Designing a minibinder for the copper chaperone PCu(A)C

PCu(A)C is a bacterial copper chaperone. The site considered here is a set of methionine-rich strands and the loops around them.

The target sequence is: MKHLVAAFILICGSVSAQSYQLGDLTITDAFSYPTTGRSGAGYFTLSNEGAADALLGVEADYPKVMLHKSMMKDGVMTMEHQMRVVVPTQGQIEFAPGGYHVMFMGLKEGWGVGDDIKATLIFETSGSLDVTFKVIERP

The starting design, a 93-residue helical minibinder, is: DDEGLTPEEREQRRKVRQEFAILHAEFTQLFADFEDGDDSPELLREIRKFQADFERFVRRVGGRLVTEEELEQFRAFKRSLERLQREYKERNA

Computed backbone of the complex, before any changes:
Amino acid sequence: MKHLVAAFILICGSVSAQSYQLGDLTITDAFSYPTTGRSGAGYFTLSNEGAADALLGVEADYPKVMLHKSMMKDGVMTMEHQMRVVVPTQGQIEFAPGGYHVMFMGLKEGWGVGDDIKATLIFETSGSLDVTFKVIERP
Amino acid sequence: DDEGLTPEEREQRRKVRQEFAILHAEFTQLFADFEDGDDSPELLREIRKFQADFERFVRRVGGRLVTEEELEQFRAFKRSLERLQREYKERNA
Repeated sequence: MKHLVAAFILICGSVSAQSYQLGDLTITDAFSYPTTGRSGAGYFTLSNEGAADALLGVEADYPKVMLHKSMMKDGVMTMEHQMRVVVPTQGQIEFAPGGYHVMFMGLKEGWGVGDDIKATLIFETSGSLDVTFKVIERP
Repeated sequence: DDEGLTPEEREQRRKVRQEFAILHAEFTQLFADFEDGDDSPELLREIRKFQADFERFVRRVGGRLVTEEELEQFRAFKRSLERLQREYKERNA
């Protein structure tokens, strides 16, 4: 039973007040962690109360931005580019460490706590949605 | 596996999973830097530091506090770090 984790997530989501909507799609809890390297990752929860849709990509002011999924393949963890991430009708997809993430690459400078990372999510049928990932402290 | 755990043990399990998620996020950044062609000595030092941190984490994790699926993920993650270091050395030999 994972109710303790769910309770923490619900509390954080309520405090953030950073909910983004595009039609029946909702993005909540958009965040990143600090990075001093050339790459950063974005996470969020995507909910859909309408017809099935798909996230096709993300655009941002970085040389390369990709949808990735961490997965176990041939006994090792890899990260694979995702051409399409389906969000089913009445469904939810979580972008979280160890799973789906947005990969921002070619950073000229790192990210610090409190930074805003602006991006545009591109959906197959619903259109585009501007989202800001807030860089937060690692728990 | 959650059955028979005390409230304190359940809280420890939650913290272990949270810590593993954070380690996974850190690995994601290092892996992306390597795949993007970073060949700096700083990246190698960060990979080695991360591997030491991960190995320390695994030693702290007790058997009752993780599932068999999570243990498999730990093993796969360890193999990924070893592969990354090997490929880094081959690229920069």

Binder helix 1 runs across target Y33, P97, M79 and M103, while helix 3 lies against target M72 and M77. All structures and binding effects here come from computation rather than experiment. Each candidate carries mutations made to the running best, which begins as the starting design.

What does I22Y do in helix 1? It is expected to help. Binder I22 touches only target P139, whereas tyrosine also reaches Y33 and R138, and its broad ring probably covers these loop residues better. Contacts shift elsewhere too, including the loss of binder E26's salt bridge to target R138. This candidate becomes the running best.

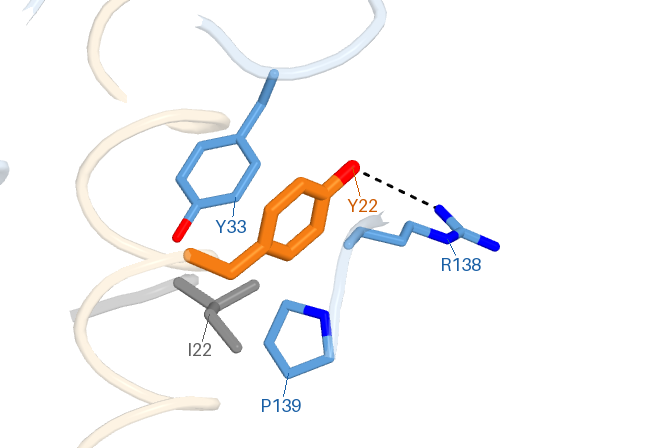
I22Y is shown with target Y33, R138 and P139, with the old side chain gray, the new one orange and target residues blue. In every panel, a dashed line is a polar contact in that particular model; a bond that most other predictions lack is treated as absent in the text.

How does T28L fare in the same helix? It is expected to hurt, so threonine stays. Binder T28 rests on target M79, H101 and M103, and leucine loses M103. Leucine branches farther from the backbone, which may fit this spot less well.

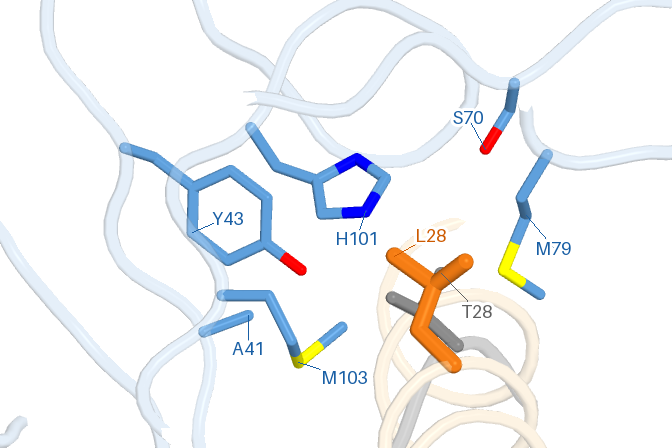
T28L is shown with target M79, H101 and M103.

What about Q29K, one position along? Little change is predicted, and the candidate is set aside. Binder Q29 touches target G40, while lysine adds contact with T35 and hydrogen bonds with S39 and the P34 backbone. The contacts do not explain why no gain follows.

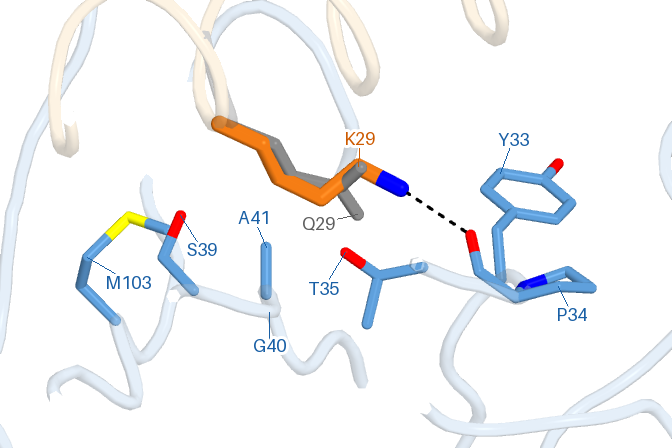
Q29K appears beside target P34, T35, S39 and G40.

What happens when Q18M, Y22Q, Q29V and D33H come together in helix 1? They are expected to hurt greatly and are dropped. Binder 22 loses target Y33 and P139, and binder 33 loses its hydrogen bond to the target R38 backbone. Binder 29 trades target G40 for S39, while 18 still touches P139. The losses are plausible causes, but none is isolated.

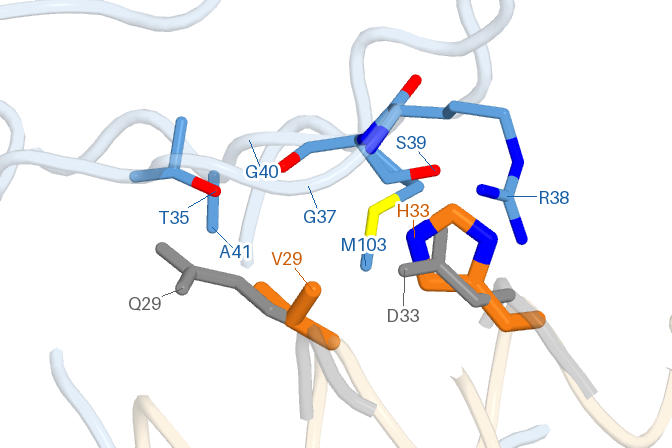
D33H and Q29V are shown with target R38, S39 and G40.

How do A21R, D33Q and D36E affect that helix? This set is expected to hurt and is not kept. Binder 21 still meets target P97, and 36 keeps a salt bridge to target K64. Glutamine at 33 loses the hydrogen bonds to target S39, suggesting that the shorter, charged aspartate fits better.

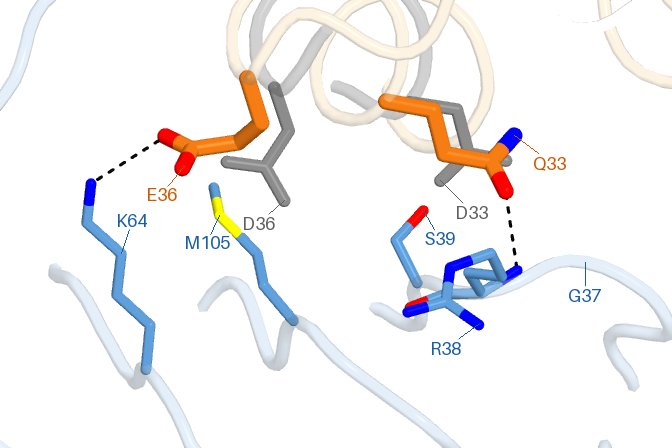
D33Q and D36E appear with target R38, S39, K64 and M105.

What follows from Y22S, T28I, Q29T and R79T? Predicted binding stays about level, and the running best stands. Binder S22 gives up target Y33 but hydrogen bonds to R138. Binder I28 keeps threonine's partners, and T29 adds target S39. In helix 3, binder 79 exchanges its hydrogen bond with target G75 for contact with V76. Gains and losses may cancel.

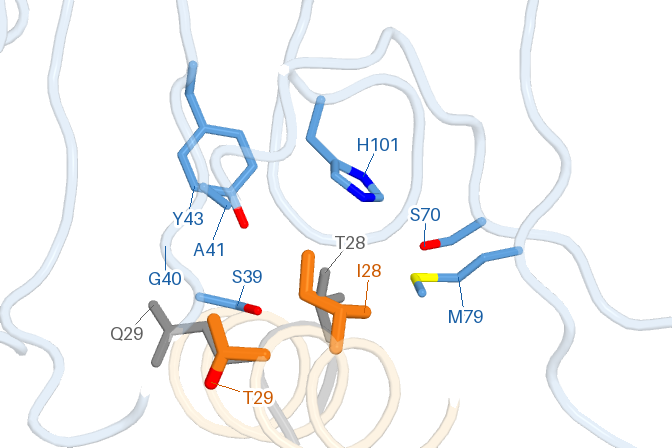
T28I and Q29T are shown with target S39, G40, M79 and H101.

Where do Q18W, F31M and A32M take helix 1? They are expected to hurt badly and are discarded. Binder W18 adds target Y33, and M31 stays on target M79. At binder 32, methionine leaves target M103 for M66, H68, M79 and M105. Other helix 1 contacts disappear, so the added bulk may displace the helix, though no single mutation can be blamed.

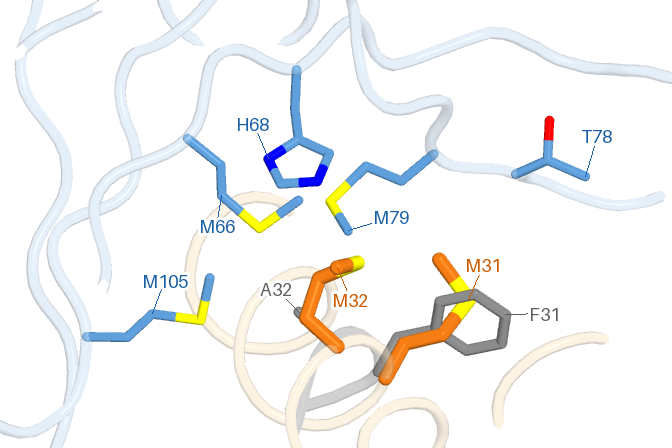
A32M and F31M appear with target M66, H68, M79 and M105, with the old binder laid onto the new pose.

What is the effect of A21L, Y22L, H24M and E72W? The combination is expected to hurt a great deal and is left behind. Both leucines keep their predecessors' partners, and binder W72 in helix 3 makes fuller contact with target M72. Binder 24 loses target P97, and neighboring A25 loses target Y43. These modest changes do not readily explain so large a drop.

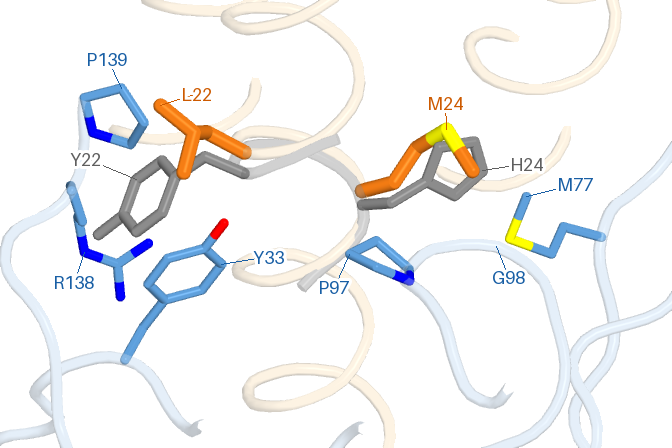
Y22L and H24M are shown with target Y33, M77, P97 and R138.

Does A76R in helix 3 make a difference? It is expected neither to help nor to hurt, so alanine remains. Arginine keeps target M72 but loses M77, while binder R83 picks up target V76, perhaps an even exchange.

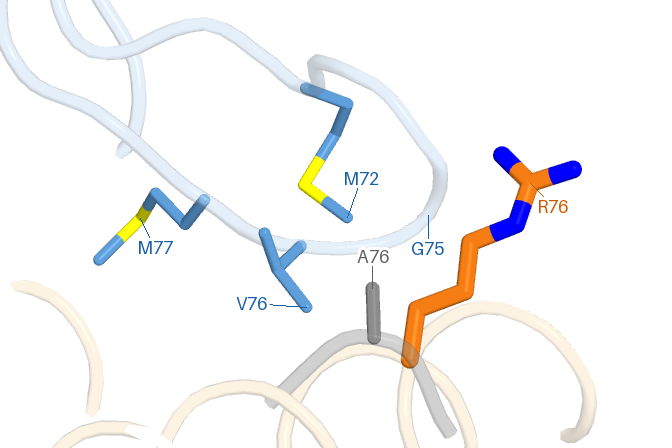
A76R appears beside target M72, V76 and M77.

What do Q29K, E46R and A76M do together? They are expected to help, and all three enter the running best. Binder K29 again hydrogen bonds with target P34 and S39. Position 46 in helix 2, previously without a steady partner, now grazes target T36 and G37, and binder 76 keeps target M72 but loses M77. Since Q29K alone changes little, the gain probably involves one or both of the others.

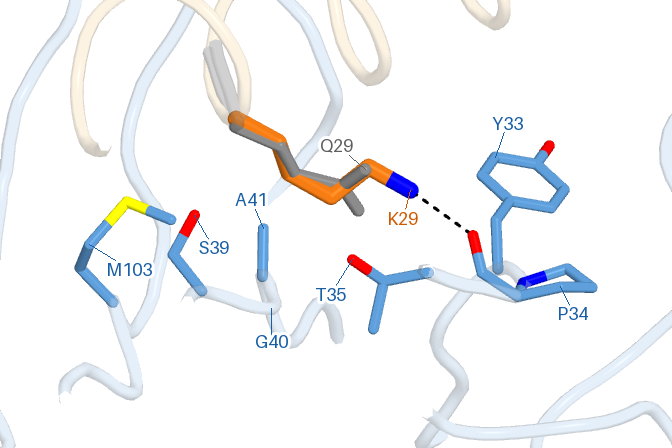
Q29K is shown with target P34, T35, S39 and G40.

How does helix 1 respond to Y22D, A25D and A32G? These mutations are expected to hurt and are not carried forward. Both aspartates form salt bridges with target R138, and binder D25 hydrogen bonds to target Y43. However, binder 22 loses target Y33 and P139, and glycine only brushes target M103. The new charge pairs may not repay the lost packing and the cost of removing water from the aspartates.

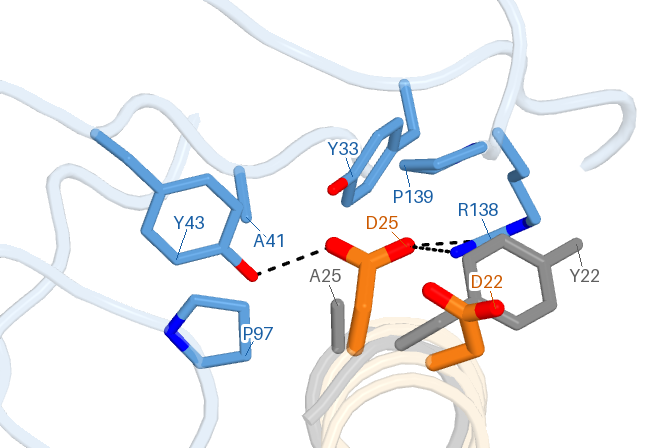
A25D and Y22D appear with target Y33, Y43, R138 and P139.

And what of Y22I, K29Q and A32G? No real change is expected, and the running best holds. Here isoleucine reaches the same target residues as tyrosine. Binder Q29 keeps the hydrogen bonds with target P34 and S39 and adds one to R138, possibly offsetting glycine's thinner contact with target M103.

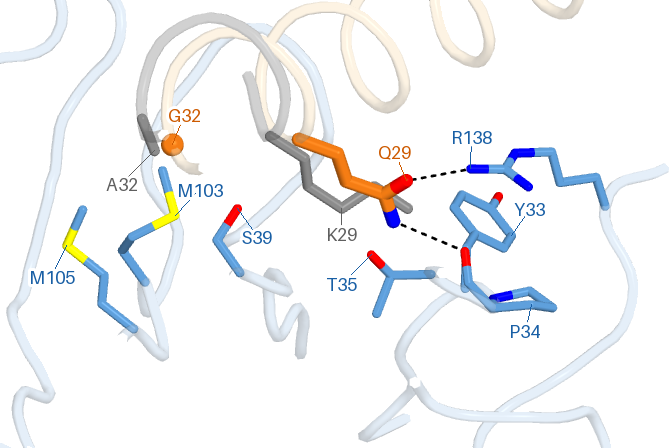
K29Q and A32G are shown with target P34, S39, M103 and R138.

What comes of A25S, T28I, F31L and F77V? This candidate is expected to help and becomes the running best. Binder S25 keeps alanine's contacts and adds a hydrogen bond to target Y43. Binder I28 retains threonine's branching and offers target M79, H101 and M103 a wholly nonpolar side chain. Binder L31 stays on target M79, while V77 in helix 3 nearly lets go of target M77. The uncharged hydrogen bond may contribute, but the credit belongs to the group.

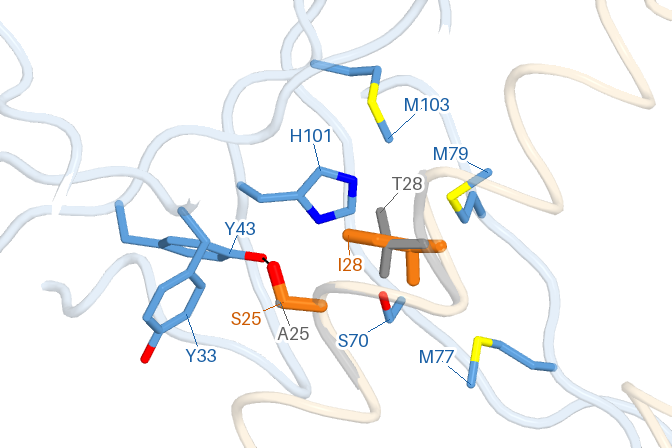
T28I and A25S appear with target Y43, M79, H101 and M103.

Does R83A in helix 3 matter? The prediction hardly moves, and arginine is retained. Binder R83 only skims target V76 and alanine has no steady partner, so there is probably little to lose.

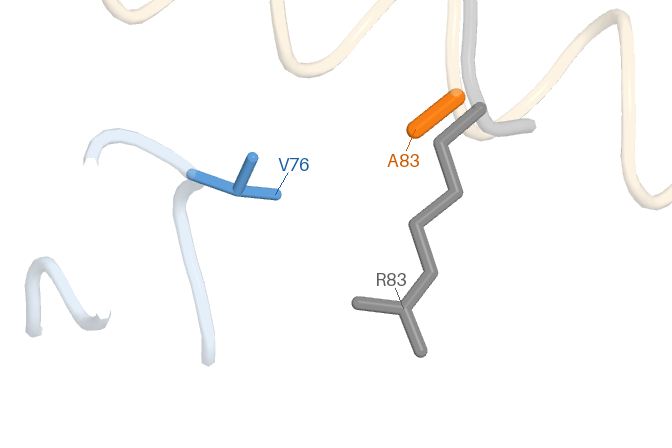
R83A is shown with target V76.

How do H24Q, D36Q, F50L and R56E fare? Expected binding is about the same, and they are not adopted. Binder 24 trades its hydrogen bond to target G98 for contact with P97, and binder 36 loses its salt bridge to target K64. Positions 50 and 56 in helix 2 have no steady target contact before or after. A new hydrogen bond from binder R46 to target T36 may partly compensate.

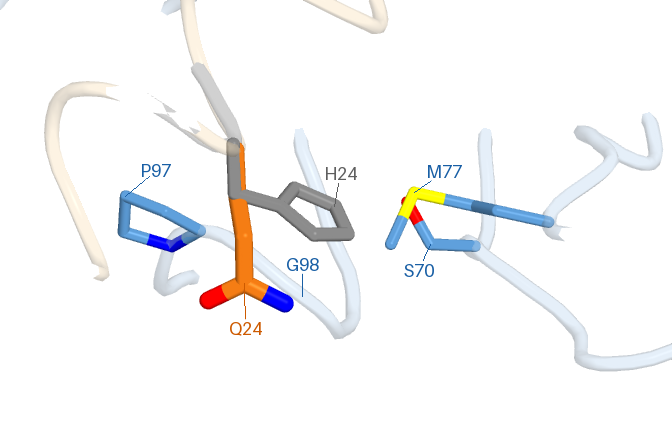
H24Q appears beside target M77, P97 and G98.

What does I28V do in helix 1? It is expected to make little difference, so isoleucine stays. Valine still meets target M79, H101 and M103, suggesting that branching near the backbone matters more here than the extra carbon.

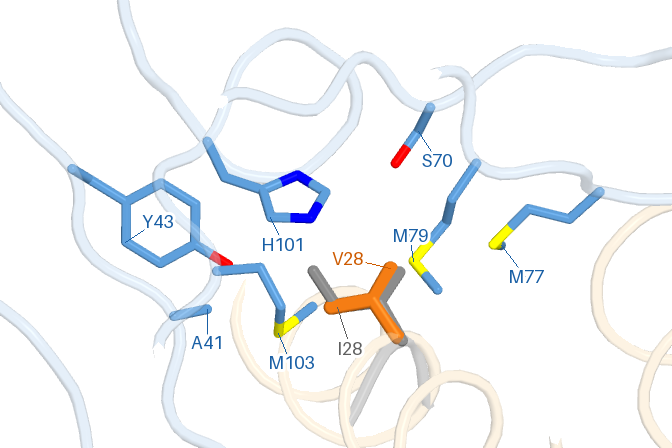
I28V is shown with target M79, H101 and M103.

The overall best design carries I22Y, A25S, T28I, Q29K, F31L, E46R, A76M and F77V. It is predicted to bind far better than the starting design, and its interface is modelled with confidence.

Its sequence is: DDEGLTPEEREQRRKVRQEFAYLHSEFIKLLADFEDGDDSPELLRRIRKFQADFERFVRRVGGRLVTEEELEQFRMVKRSLERLQREYKERNA

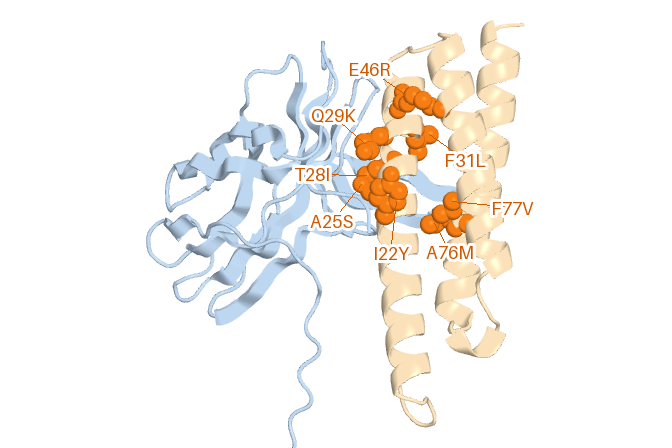
The final complex is shown with the target pale blue, the binder pale orange and side chains that differ from the start as orange spheres.

The predictions favor an interface carried mainly by binder helix 1. Position 22 does well with a side chain spanning target Y33, R138 and P139. Tyrosine has the clearest support, although serine and isoleucine hold level in some combinations. The best design places serine at 25 beside target Y43, and position 28 suits threonine, isoleucine or valine against target M79, H101 and M103. A small residue at 32 and an aspartate at 33, hydrogen bonding to target R38 and S39, also appear favored. Helix 3 adds contacts from target M72 to M77 and tolerates several substitutions.

The predictions argue against leucine at binder 28. Less certainly, because the mutations come in groups, they also disfavor bulk at 32, replacing D33, and paired aspartates at 22 and 25.